The binder, a nanobody, covers a mostly helical patch near the N terminus of a bacterial YdhG-like domain-containing protein. This surface is largely polar, with several aspartates and glutamates among glutamines, basic residues and a few small hydrophobic side chains.

Target sequence: MTDKKRAATIDEYISNFPADIQVILEKVRQRIHKAAPEATETISYTIPAFDLNGKHVVFFAGWKRHISLYPLPAGDEAFQQAIAHYKRAKGSIQFPLDQPIPYDLVEQIVTLLIKETASPRI

Starting nanobody: EVQLVESGGGVVQPGGSLRLSCAASGFTFSSYDMYWYRQAAGIERELIAAIDRGGKTGYVDSVKGRFTISRDNSENTMYLQMNSLRAEDTGLYYCARKRGRGGGLLSLESFIWGQGTLVTVSS

Residues are numbered sequentially along each chain, not by an antibody scheme. All structures and outcomes here are computed, and none has been tested in the laboratory. Each round mutates the parent sequence, the best nanobody so far, and is judged against it.

Round 1 combines D33→N, K56→V, R101→K and L105→I. In the parent sequence, D33 hydrogen bonds to target Q22, K56 forms a salt bridge with target D20, the R101 backbone bonds to target S15, and L105 rests against target Q22 and E26. Computed binding goes down sharply. The variant cannot be placed reliably on the target, and no single mutation can be blamed.

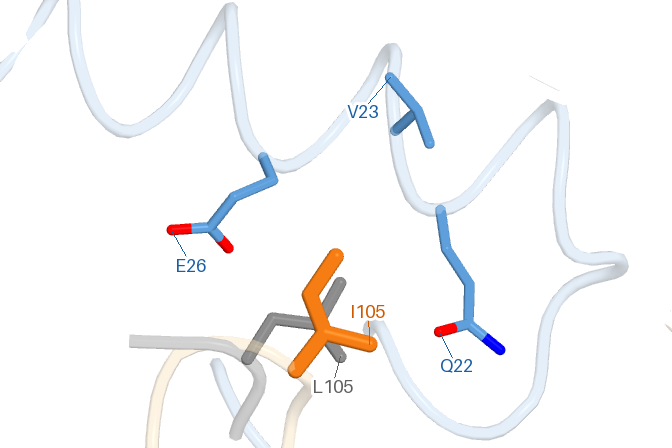
L105→I beside target Q22, V23 and E26, with the old side chain in gray, the new one in orange and target residues in blue. In every panel, a dashed line is a polar contact in that particular model; only those that persist from model to model count as bonds in the text.

Round 2 tests K98→H in CDR3, where the lysine only grazes target S15 and Q22. The mutation is predicted to be neutral and is not kept. Histidine still brushes target S15, and binder L106 gains contact with target R29. Position 98 seems to contribute little in this pose.

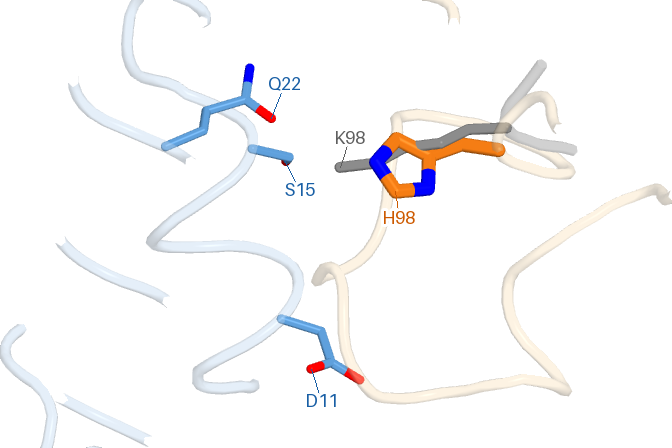
K98→H with target D11, S15 and Q22.

Round 3 makes T57→I in CDR2, at the fringe of target A19 and D20. It comes out about level in the prediction, so threonine stays. Isoleucine remains just as peripheral, although binder K56 now leans on target P18.

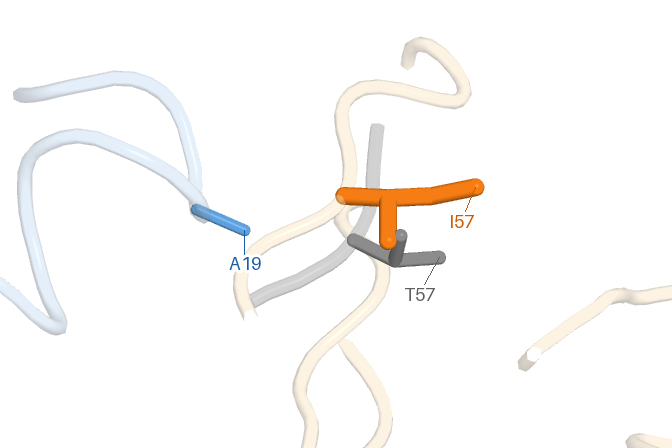
T57→I near target A19.

Round 4 tries D33→Y, replacing a CDR1 hydrogen bond partner of target Q22. The change is computed to be strongly unfavorable. No dependable pose emerges, perhaps because a bulky ring cannot fit where the short carboxylate meets the glutamine amide.

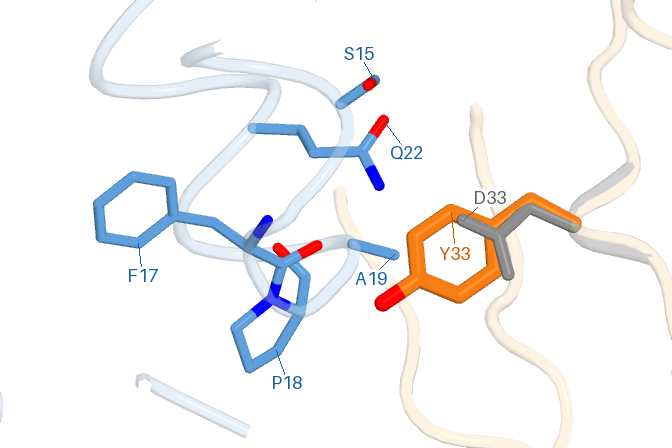
D33→Y laid onto the parent's pose, with target S15, F17, P18, A19 and Q22.

Round 5 introduces T57→D, at the threonine that skims target A19 and D20. Computed binding goes up, and D57 joins the parent sequence. Aspartate touches the same residues just as lightly, so the contacts do not explain the gain.

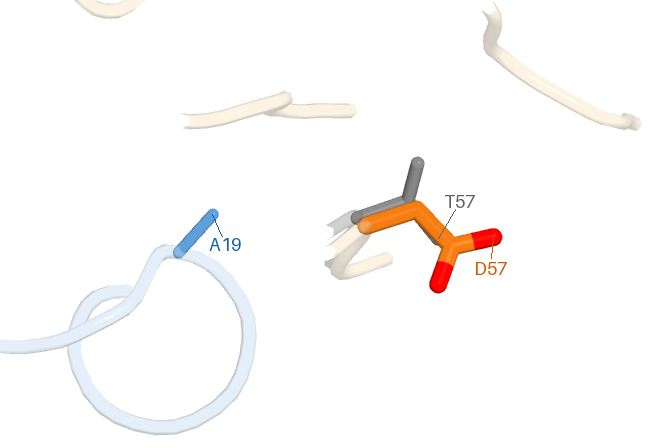
T57→D near target A19.

Round 6 makes D52→L in CDR2, where the aspartate lies against target A19 and hydrogen bonds to its backbone. The variant is far inferior by the score. Its placement is uncertain, but leucine cannot make that bond and would probably leave a polar backbone group without a partner.

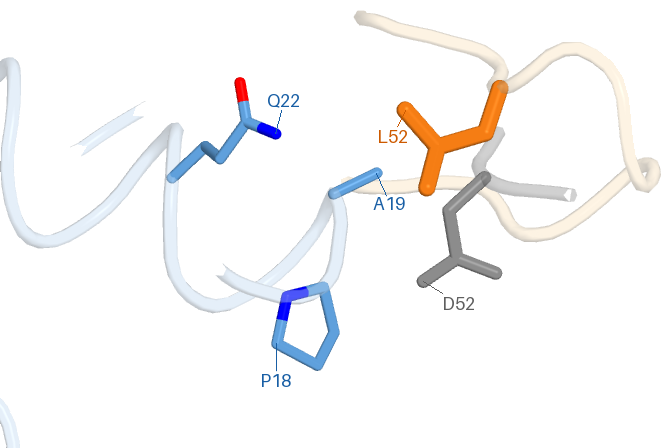
D52→L with target P18, A19 and Q22.

Round 7 tests L106→H in CDR3, where leucine sits against target E26 and Q30. The mutation is predicted to be beneficial and is carried forward. Histidine keeps both contacts and adds hydrogen bonds to both residues, while binder K56 picks up target P18. A polar ring plausibly suits these polar neighbors better than a hydrocarbon does.

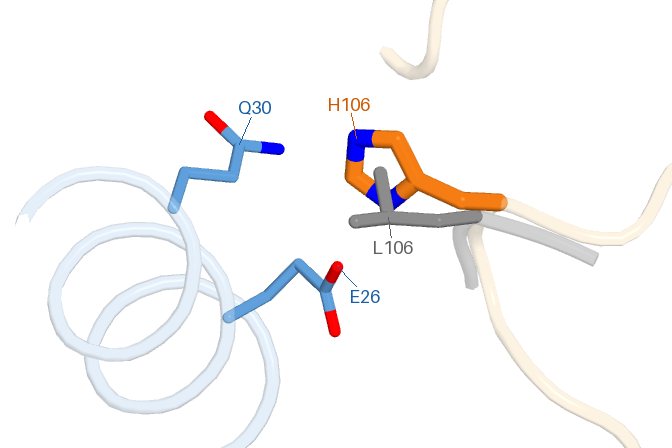
L106→H with target E26 and Q30.

Round 8 tries D57→H, at the aspartate on the edge of target A19 and D20. It comes out behind in the prediction. Histidine makes the same marginal contacts, which leaves the loss unexplained.

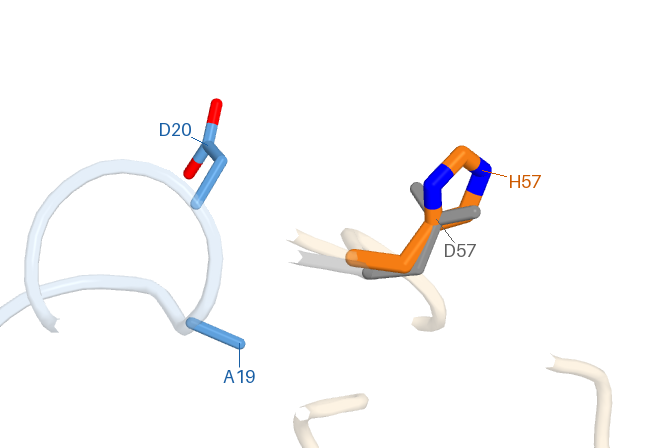
D57→H with target A19 and D20.

Round 9 reverses a CDR3 charge with R101→D, where the arginine's backbone hydrogen bonds to target S15. Computed binding goes down steeply. The bond disappears, and aspartate scarcely reaches that serine. A negative charge may be repelled by this acidic surface, displacing the loop.

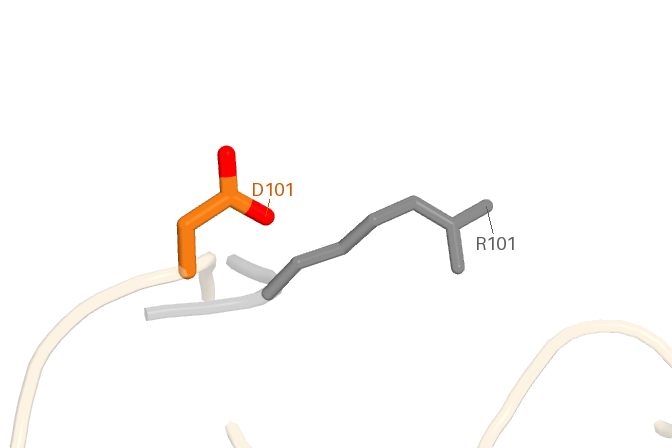
R101→D, with no target residue close enough to draw.

Round 10 makes D57→K, again where aspartate lightly touches target A19 and D20. The change is predicted to be neutral, and D57 stays. Lysine is equally peripheral. Both charged residues fare better here than threonine, isoleucine or histidine, which might reflect solvent exposure and argues against a specific charge pairing.

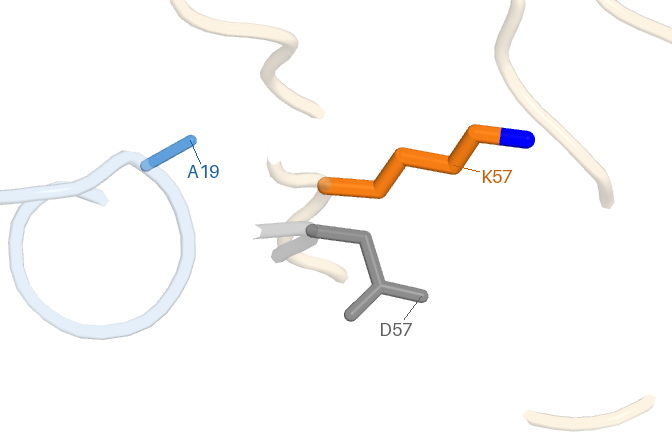
D57→K near target A19.

Round 11 tests Y35→N in CDR1, where tyrosine hydrogen bonds to target Q22. The variant comes out far behind in the prediction. Asparagine holds no lasting contact, probably because it is too short, and binder H106 also loses its bond to target E26.

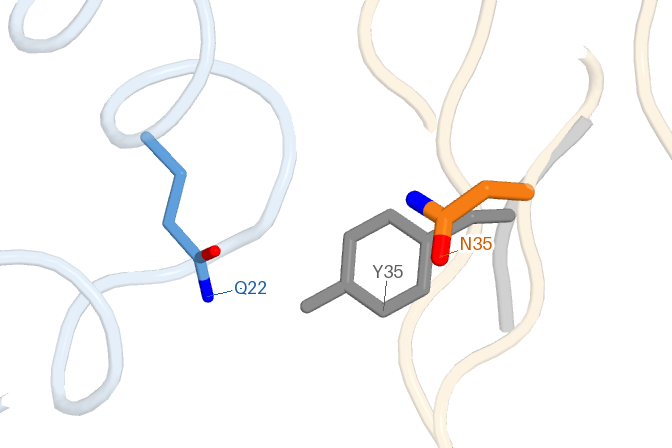
Y35→N with target Q22.

Round 12 introduces G103→S at a CDR3 glycine that just brushes target D11. It is computed to be favorable and enters the parent sequence. Serine has no stable contact of its own, but the pose shifts. In the binder's framework, the R45 backbone now bonds to target Q30, and L47 settles against target V23 and E26. Binder K56 leaves target P18, binder L105 leaves target Q22, and the salt bridge from binder D61 to target K27 breaks. Replacing a flexible glycine may reshape the loop and so reseat the nanobody.

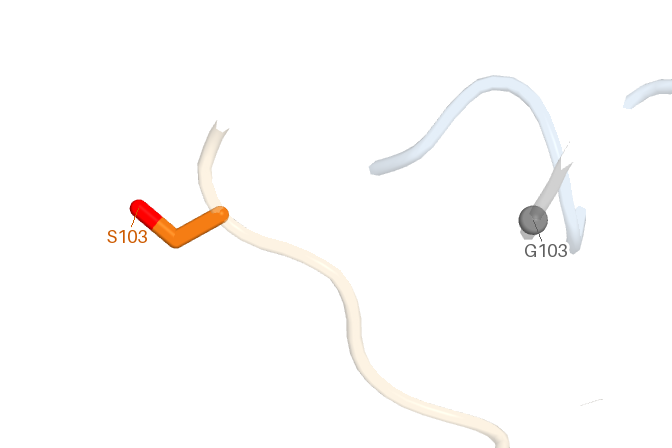
G103→S, with the old binder laid onto the new pose and no target residue close enough to draw.

Round 13 repeats K98→H. In the shifted pose, the lysine forms salt bridges with target D11 and E26, while lying near the like charge of target R29. The mutation is predicted to be deleterious. Histidine merely rests on target D11, and the bonds from binder R45 to target Q30 and from binder H106 to its current partner, target H33, are lost. The contrast with round 2 probably arises because there are now salt bridges to lose, which a mostly uncharged histidine cannot replace.

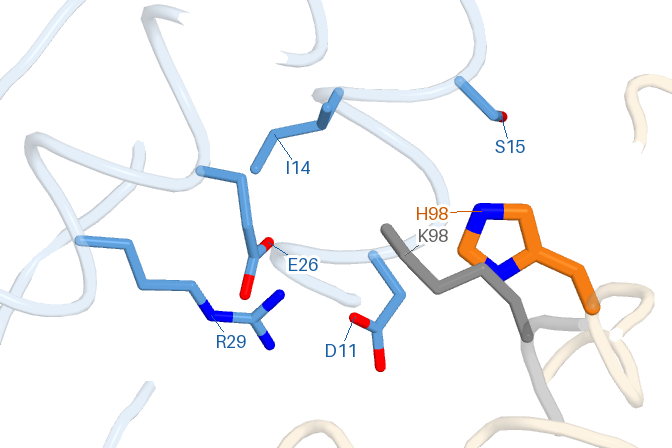
K98→H with target D11, I14, S15, E26 and R29.

Round 14 combines D57→S, R101→E, S103→P and H106→L. Beforehand, D57 skims target A19 and D20, R101 and S103 have no persistent contacts, and H106 lies against target H33 and hydrogen bonds to it. The set is computed to be highly unfavorable. Only faint contacts remain at these positions: S57 with target A19 and D20, P103 with target T9, L106 with target A39 and E41, and none for E101. Binder R45 loses its bond to target Q30, while binder K56 regains target P18. An acid at 101 and leucine at 106 are plausible suspects given rounds 9 and 7, but neither is isolated here.

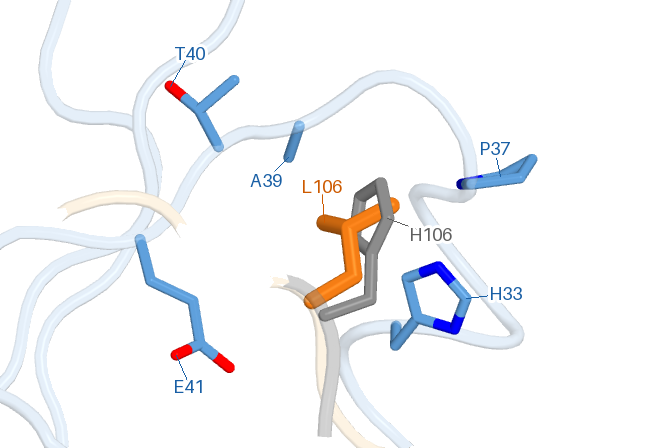
H106→L with target H33, P37, A39, T40 and E41.

Round 15 tries K98→S, at the lysine that pairs with target D11 and E26. The variant is inferior by the score. Serine makes no lasting contact, binder R45 and H106 lose their hydrogen bonds, and binder S107 comes away from target R29. As in round 13, the likely cost is leaving the two target acids without a positive partner.

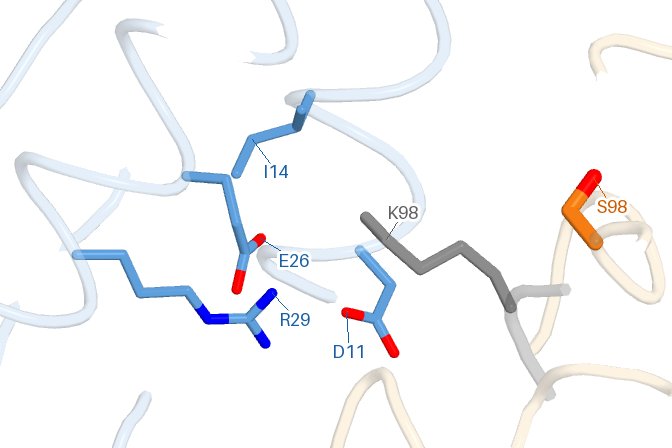
K98→S with target D11, I14, E26 and R29.

Round 16 combines K98→H, R99→S, L105→G and F111→R, all in CDR3. In the parent sequence, K98 bridges target D11 and E26, R99 has no stable contact, L105 grazes target R29 and E41, and F111 lies against target E26. The variant comes out ahead in the prediction, and all four mutations are kept.

The pose shifts again. Binder R111 forms salt bridges with target D11 and E26, despite the nearby positive charge of target R29. Binder H98, S99 and R111 all press against target D11, with S99 hydrogen bonding to it through both backbone and side chain. Binder G105 has no stable contact, and binder H106 and S107 release target H33 and R29, respectively. Arginine seems to take over the lysine's role, which would explain why K98→H is tolerated here, though the gain cannot be assigned to any one mutation.

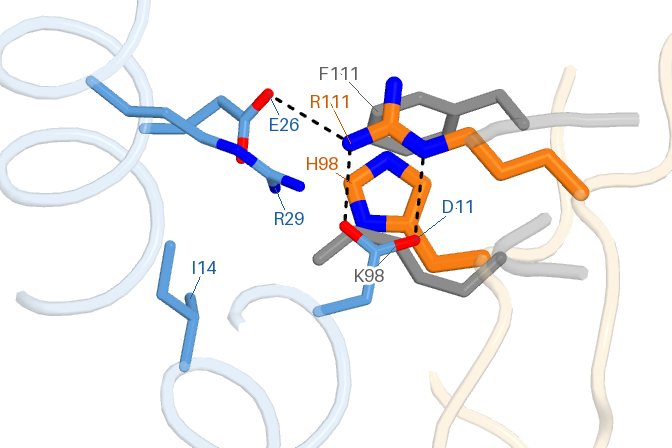
K98→H and F111→R with target D11, I14, E26 and R29.

The best design overall is the product of round 16, carrying T57→D, K98→H, R99→S, G103→S, L105→G, L106→H and F111→R. It is far superior to the starting nanobody by the score, and its interface is predicted with confidence.

Final sequence: EVQLVESGGGVVQPGGSLRLSCAASGFTFSSYDMYWYRQAAGIERELIAAIDRGGKDGYVDSVKGRFTISRDNSENTMYLQMNSLRAEDTGLYYCARHSGRGSGGHSLESRIWGQGTLVTVSS

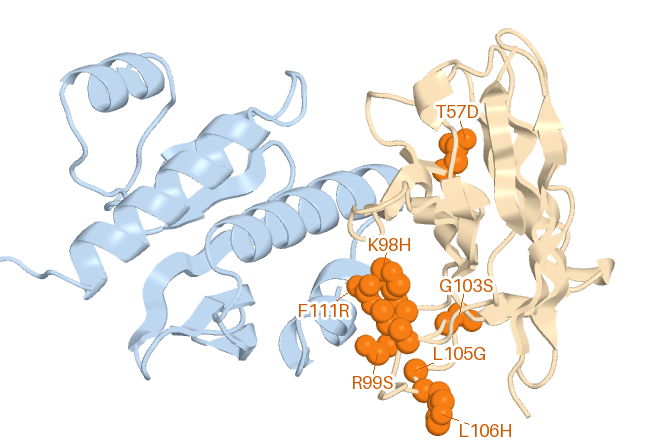
The whole final complex, with the target in pale blue, the binder in pale orange and side chains that differ from the start as orange spheres.

Against this target, the predictions favor keeping the polar anchors of CDR1 and CDR2: D33 and Y35 for target Q22, and D52 for the backbone of target A19. Binder K56 pairs with target D20, while framework L47 and V60 cover the hydrophobic target V23 and the R45 backbone bonds to target Q30, though none of these was tested alone.

In CDR3, they favor a long positive side chain reaching target D11 and E26, from position 98 or 111 depending on the pose. The final model adds a small hydrogen bond donor at 99 for target D11, and a salt bridge from R101 to target E12. Binder D57, S103 and H106 each raise computed binding when introduced, although none is among the main contacts at the end. The changes to avoid are a bulky ring at 33, a short side chain at 35, a hydrophobic one at 52, an acid at 101, and removing the positive partner of target D11 and E26 without supplying another.